# Substitutions in a nanobody against Stage III sporulation protein D

The target is Stage III sporulation protein D from Eubacteriales.

Target sequence: MERNIERILREARYVLENKCTVREGAKKFGVSKSTFHADITYKLKDVDKETYEKVQRLMDYHFSIRHLRGGEATKRKYKQSKTPV

Starting nanobody, numbered sequentially along the chain: QVQLVESGGGLVQAGGSLRLSCTASGRTISDFVVAWFRQAPGKERDRVSAIRVPRGTTWYHDSVKGRFTISRDNAKNTVYLQMNSLKPEDTAVYYCAAAKLWDAIDEDDYDYWGQGTQVTVSS

Predicted structure:
């Protein structure tokens, strides 16, 4: 129980400091993408509501400014799929 | 398991409007990201618009900003795409897709897909 709370808070701090994707955070902390998502959304809200709100505002901002690469088979992913065109 | 069904496609003259609906069944999409993708013949499927359903935060591809509006109705488990000022280049099959991850962007991030609805814009 306490270990889960500590992990959730470390994950949240990492997101705020590094602006990472779900995929990057899950890899960093050795958890599934579903677990990382739940940790920093649903679970974080119960652990530290203020930090939760900061994370949500960050997610909203990044969500709203994302650009997709168009055209050919090139796809844009976060760090792991850097294929500039 | 989520099933997505698109509706509202059809033939419309340039400058016209259509509203697409994406209705989910099996489970609520109230905590998902829902996106509209489109694919013209011989082209890749591109994300047109997306919404973080829980918070209502939206995203639009630059080619549709100011013309398209994505919205949600959680009571009906439905996401809409209002398409105004339609152009021939908007002609495509439009797909509704849903993902749990807040940062879903490309096709691989979306877990659930509808069958698609054709939109044809004549000049």
């Amino acid at each position: 129980m306490e270990r889960n709370i500590e992990r959730i808070l470390r994950e949240a701090r990492y997101v705020l400091e590094n602006k990472c994707t779900v995929r990057e955070g899950a890899k960093k902390f050795g958890v599934s993408k579903s677990t990382f998502h739940a940790d920093i959304t649903y679970k974080l809200k119960d652990v530290d509501k203020e930090t939760y709100e900061k994370v949500q505002r960050l997610m909203d901002y990044h969500f709203s400014i994302r650009h997709l690469r168009g055209g050919e088979a090139t796809k844009r992913k976060y760090k792991q799929s850097k294929t500039p065109v | 398991q989520v099933q997505l069904v698109e509706s509202g496609g059809g033939l419309v003259q340039a400058g016209g409007s259509l509203r697409l609906s994406c209705t989910a069944s099996g489970r609520t999409i109230s905590d998902f990201v829902v996106a509209w993708f489109r694919q013209a013949p011989g082209k890749e499927r591109d994300r047109v618009s997306a919404i973080r359903v829980p918070r209502g935060t939206t995203w639009y591809h630059d080619s549709v900003k100011g013309r398209f509006t994505i919205s949600r109705d959680n009571a009906k488990n439905t996401v809409y795409l209002q398409m105004n000022s339609l152009k021939p280049e908007d002609t495509a099959v439009y797909y509704c897709a849903a993902a749990k991850l807040w940062d879903a962007i490309d096709e691989d991030d979306y877990d659930y897909w509808g069958q698609g609805t054709q939109v044809t814009v004549s000049s």

All the structures and binding outcomes discussed here were computed, not measured in a lab.

## 1. I105→E

This variant changed one CDR3 residue of the nanobody. I105 rested against R66, a basic residue in a loop of the target. The substitution swapped a greasy side chain for an acidic one.

It was predicted to leave binding about the same, so the parent sequence stayed as it was. E105 did form a salt bridge with the target's R66. The new charge pairing probably did little more than replace the contact that isoleucine already made.

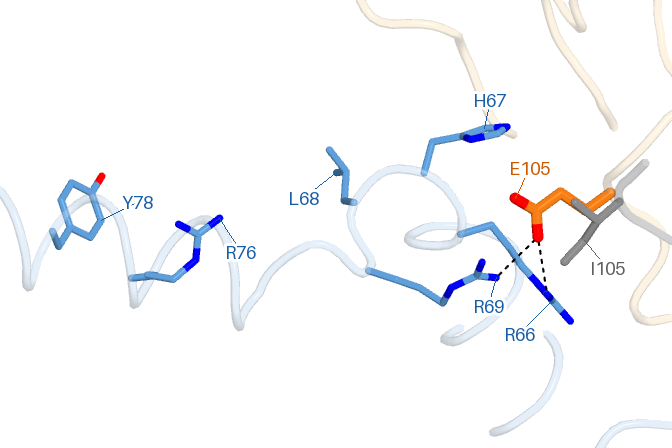
Close-up of I105→E, with the old side chain in gray, the new one in orange and target residues including R66, H67 and L68 in blue. Here and below, any dashes link polar atoms that lie close in one sampled model; the text counts only contacts that most of the models share.

## 2. I105→G

The same CDR3 position was changed, this time to glycine, which removed the side chain altogether. In the parent sequence, I105 still leaned on the target's R66.

This substitution was predicted to boost binding, and it was carried forward. G105 only grazed R66 and L68 of the target, so the gain did not come from new contacts at this position. One inference is that a bulky side chain was slightly in the way here, which would also fit the lack of benefit from glutamate.

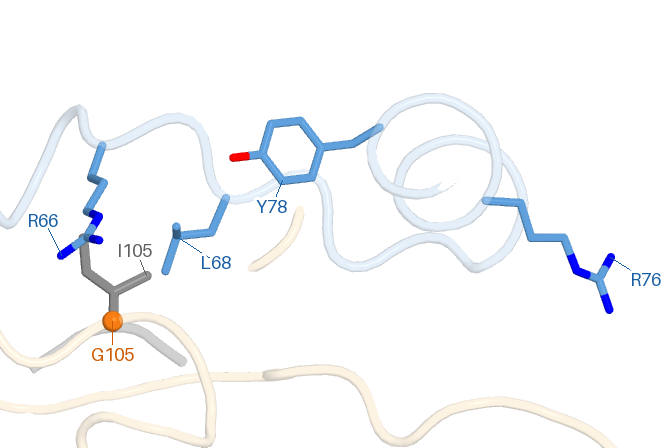
Close-up of I105→G near target residues R66 and L68.

## 3. L101→Y

L101, also in CDR3, touched V22 on a target helix. Tyrosine kept a large side chain but added an aromatic ring and a polar hydroxyl.

The variant was predicted to boost binding by a large margin, and it became the new parent sequence. Y101 kept V22 and also reached the target's K33, S34 and H37. Its larger, partly polar side chain probably suited this mixed patch better than leucine did. Elsewhere, the binder's W59 gained contact with S64 and its W102 with T41, while its D109 lost a salt bridge with the target's R23.

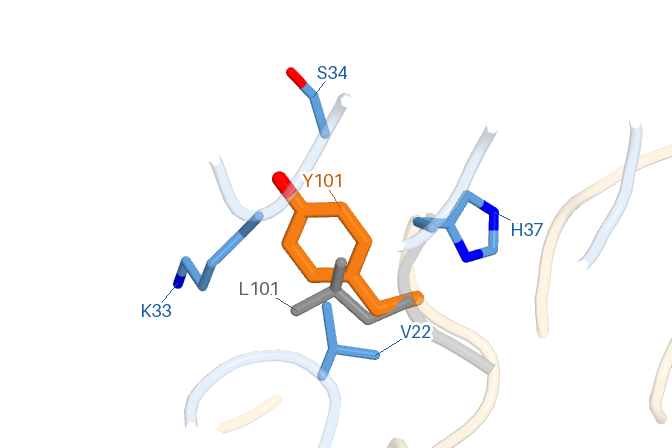
Close-up of L101→Y beside target residues V22, K33, S34 and H37.

## 4. V53→Q / T57→A / D106→G

Two of these substitutions were in CDR2 and one in CDR3. V53 had no steady contact with the target. T57 hydrogen-bonded to D60 and rested against D60 and F63 of the target, and D106 just touched its L68.

Together they were predicted to boost binding, and all three were carried forward. Q53 now hydrogen-bonded to the target's H37 and lay against it, A57 kept only D60, and G106 still just touched L68. The polar glutamine plausibly helped by pairing with histidine, but the three changes were never separated, so none can take the credit alone. Nearby, the binder's K100 gained a hydrogen bond to S34 and its P54 met T41, while W102 lost T41, D31 lost Y42 and R55 no longer lay against D60.

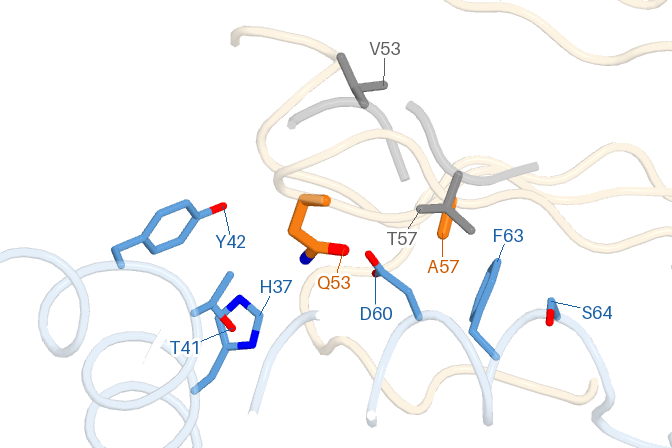
Close-up of V53→Q and T57→A with target residues H37, T41, D60 and F63.

## 5. R52→N / A57→N / T58→L

All three positions were in CDR2. R52 formed a salt bridge with the target's D60, hydrogen-bonded to Q56 and lay against M59 and F63. A57 touched D60, and T58 skimmed F63 and S64.

The combination was predicted to diminish binding severely, and the parent sequence was kept. N52 held on to F63 only, while N57 and L58 touched the same target residues as their predecessors. Losing a positive charge opposite D60 is a likely part of the problem, though this variant alone could not prove it.

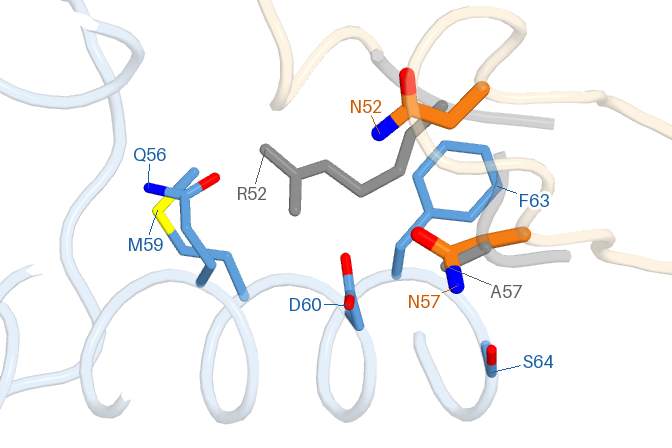
Close-up of R52→N and A57→N near target residues Q56, M59, D60 and F63.

## 6. R55→S / Y101→T / W102→I

This variant altered one CDR2 residue and two in CDR3. R55 made salt bridges with E53 and D60 of the target and rested on Q56. Y101 covered V22, K33, S34 and H37, and W102 sat among V22, F36, H37, I40 and M59.

Binding was predicted to be diminished drastically, so nothing was carried forward. The modelled complex was too uncertain for any new contacts to be read from it. The variant gave up a positive charge and two aromatic rings at once, which probably stripped away too much of the interface, but the shares of the three cannot be told apart.

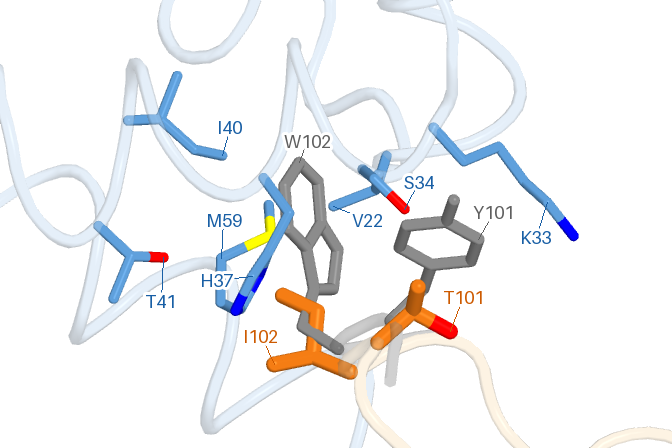
Close-up of Y101→T and W102→I with target residues V22, H37, I40 and M59.

## 7. R52→I

Here R52 was changed by itself. In the parent sequence it paired with the target's D60, hydrogen-bonded to Q56 and lay against M59 and F63. Isoleucine kept some bulk but had no charge.

The substitution was predicted to diminish binding by a wide margin, and it was dropped. I52 touched only F63. A greasy side chain cannot replace a salt bridge to an acid, which is the probable reason. The binder's Q53 also lost its contacts with H37, and K100 its hydrogen bond to S34, while D46 gained a contact with G70.

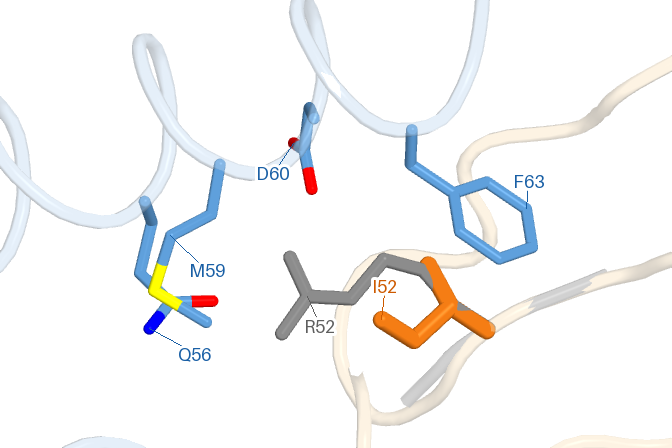
Close-up of R52→I beside target residues Q56, M59, D60 and F63.

## 8. A104→L

A104 is a small CDR3 residue whose backbone hydrogen-bonded to the target's R66. Leucine left the backbone chemistry unchanged but made the side chain much larger.

It was predicted to diminish binding greatly, and the parent sequence stood. L104 had no steady contact with the target, and the whole predicted pose shifted. The backbone hydrogen bonds from both 104 and D103 to R66 disappeared, as did the one from K100 to S34. The extra bulk probably did not fit at this position.

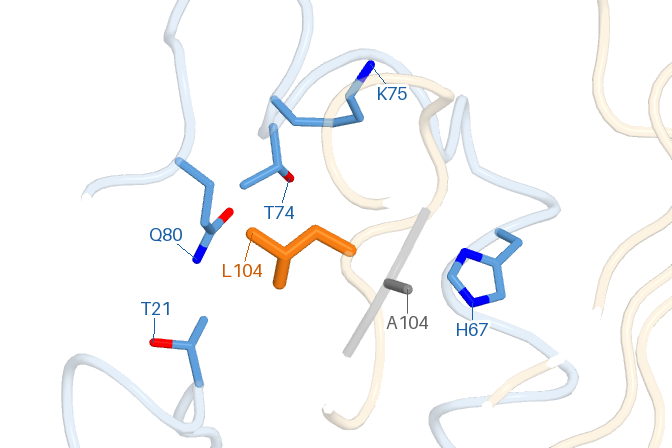
Close-up of A104→L, with the old binder laid onto the new pose and target residues including H67, T74 and K75.

## 9. W102→Y

W102 sat in CDR3 against a largely greasy group on the target's helices: V22, F36, H37, I40 and M59. Tyrosine offered a smaller aromatic ring.

Binding was predicted to be essentially unchanged, so the parent sequence was retained. Y102 kept every one of those neighbors except F36 and gained a backbone hydrogen bond to H37, while the binder's Q53 lost its own hydrogen bond to H37. Keeping an aromatic ring was probably enough to preserve most of what tryptophan did.

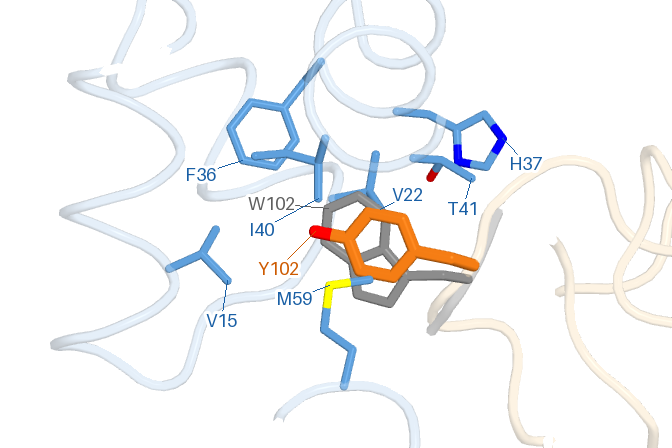
Close-up of W102→Y among target residues V22, F36, H37, I40 and M59.

## 10. D31→N

D31, in CDR1, only brushed Y42 of the target. Asparagine is almost the same size but has no negative charge.

The substitution was predicted to diminish binding, and it was not adopted. N31 actually rested more firmly against Y42. Losses appeared elsewhere, as the binder's Q53 let go of H37 and P54 of T41, and its R55 came close to the target's R57, which carries the same charge. These contacts do not explain how removing one charge at 31 led to those shifts.

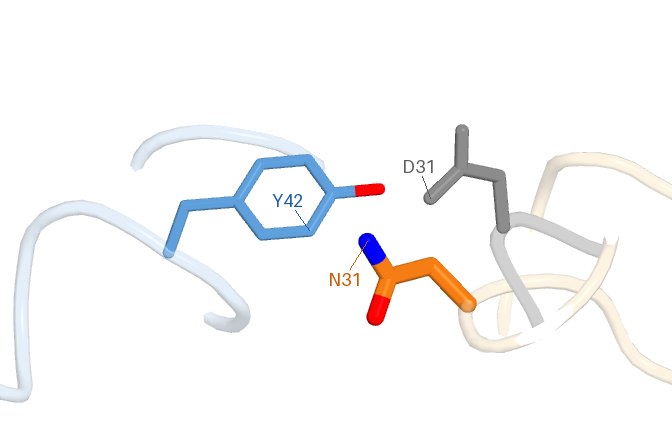
Close-up of D31→N beside target residue Y42.

## 11. W59→D

W59 in CDR2 lay across F63, S64, R66 and L68 of the target, and its side chain hydrogen-bonded to the backbone of R66. Aspartate was much smaller and negatively charged.

This was predicted to diminish binding, and the parent sequence was kept. D59 still touched F63, S64 and R66, added H67, and hydrogen-bonded to the backbone of H67. It probably could not make up for the lost aromatic surface. Hydrogen bonds from K100 to S34 and from the backbones of D103 and A104 to R66 were lost too.

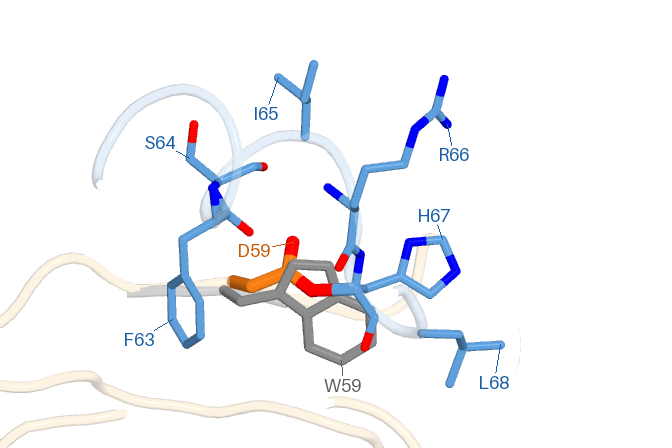
Close-up of W59→D with target residues F63, S64, R66, H67 and L68.

## 12. T58→I

T58, a CDR2 residue, merely skimmed F63 and S64 of the target. Isoleucine made the side chain greasier.

Binding was predicted to hold steady, so the substitution was not carried forward. I58 skimmed the same two residues, and the binder's K100 lost its hydrogen bond to S34. A side chain with so little contact probably had little influence.

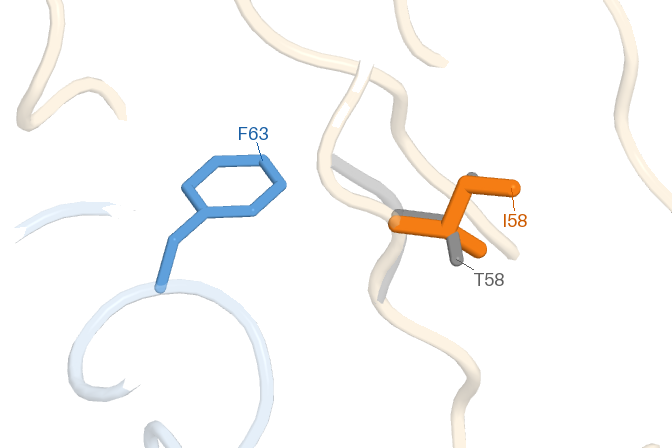
Close-up of T58→I near target residue F63.

## 13. T58→D

The same light contact with F63 and S64 was tested with an acidic side chain.

The predicted effect on binding was again negligible, and the parent sequence did not change. D58 touched the target as lightly as threonine had. Neither grease nor negative charge seemed to matter much here, probably because the position sits at the margin of the contact.

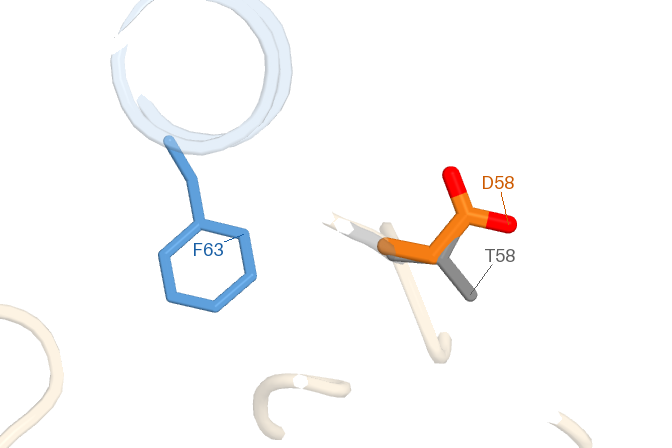
Close-up of T58→D near target residue F63.

## 14. T58→L / K100→R / Y101→L

One CDR2 and two CDR3 residues changed together. T58 skimmed F63 and S64, K100 hydrogen-bonded to S34 through its side chain and to H37 through its backbone, and Y101 covered V22, K33, S34 and H37.

The variant was predicted to diminish binding heavily, and it was set aside. L58 gained a backbone hydrogen bond to S64, R100 kept only the backbone bond to H37, and L101 touched only V22. Losing the tyrosine is a likely contributor, since the reverse change had helped on its own, but the share of K100→R remains unknown.

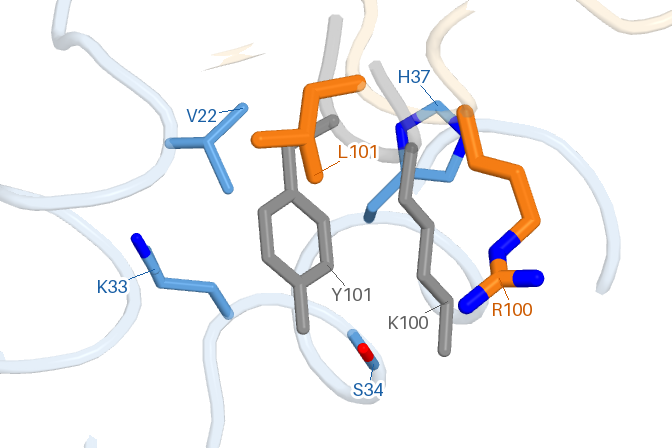
Close-up of K100→R and Y101→L with target residues V22, K33, S34 and H37.

## 15. R52→K

R52 was changed to the other long, positively charged residue. The arginine had paired with D60, hydrogen-bonded to Q56 and rested on M59 and F63 of the target.

Binding was predicted to stay roughly level, and arginine was kept. K52 preserved the salt bridge with D60 and the contacts with M59 and F63, losing only the hydrogen bond to Q56. Positive charge therefore looks like the feature that counted most here.

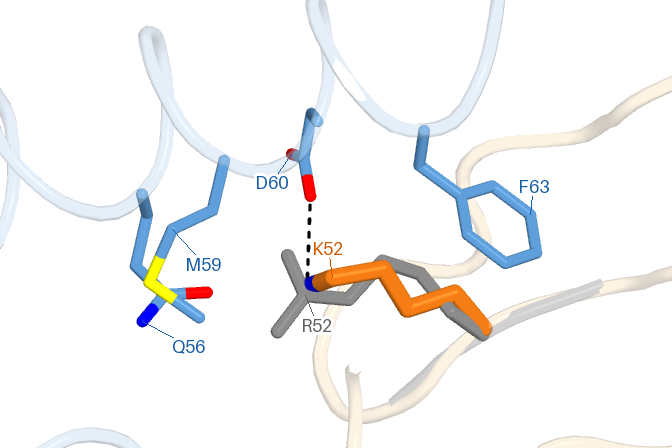
Close-up of R52→K beside target residues Q56, M59, D60 and F63.

## 16. W59→V / Y101→H / A104→Q

This variant touched CDR2 once and CDR3 twice. W59 covered F63, S64, R66 and L68, Y101 met V22, K33, S34 and H37, and A104 offered its backbone hydrogen bond to R66.

Together the substitutions were predicted to diminish binding very strongly, and none was kept. V59 touched F63, S64 and H67, H101 kept only K33 and H37, and Q104 just grazed R66 and its neighbors. The pose shifted, and the binder's W102 left V22 and F36 for H62, F63 and R66. Lost aromatic surface at 59 and added bulk at 104 may both have contributed, but they were not tested separately here.

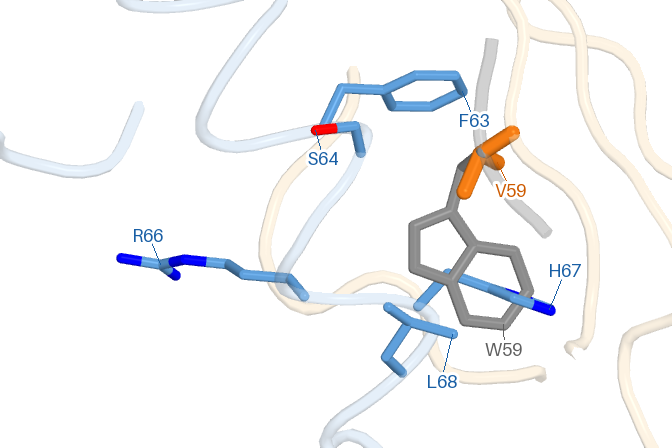
Close-up of W59→V with target residues F63, S64, R66, H67 and L68.

## The best design and what this target wants

The best design was the parent sequence left by V53→Q / T57→A / D106→G, which also carried I105→G and L101→Y. It was predicted to bind far better than the starting nanobody.

Final nanobody: QVQLVESGGGLVQAGGSLRLSCTASGRTISDFVVAWFRQAPGKERDRVSAIRQPRGATWYHDSVKGRFTISRDNAKNTVYLQMNSLKPEDTAVYYCAAAKYWDAGGEDDYDYWGQGTQVTVSS

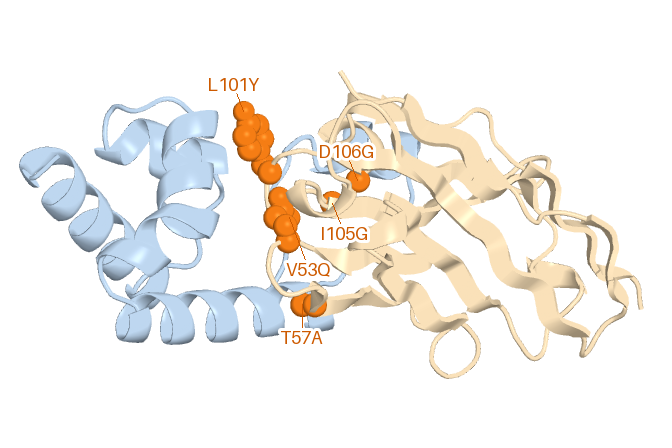
The whole final complex, with the target in pale blue, the binder in pale orange and the side chains that differ from the start as orange spheres.

The predictions favor a binder that meets the target's helices with aromatic side chains in CDR3. Position 101 did best as tyrosine, against V22, K33, S34 and H37. Position 102 accepted tryptophan or tyrosine, while isoleucine appeared only in a combination that failed. In CDR2, position 59 favored tryptophan over aspartate against F63 and the loop at R66.

Position 52 needs a positive charge facing the target's D60: lysine roughly matched arginine, and isoleucine did badly. R55 also pairs with acids, E53 and D60, but it was changed only alongside other residues, so its importance is less certain. Glutamine at 53 met H37 in the improved design, though its separate contribution is unknown.

Small residues are the safer choice at 104, where leucine was costly, and at 105, where glycine outdid both isoleucine and glutamate. Aspartate is worth keeping at 31, even though its contacts do not show why. Position 58 tolerated isoleucine and aspartate alike, so it offers freedom but little promise. Above all, the predictions advise against trading away the aromatic residues at 59 and 101 or the charge at 52.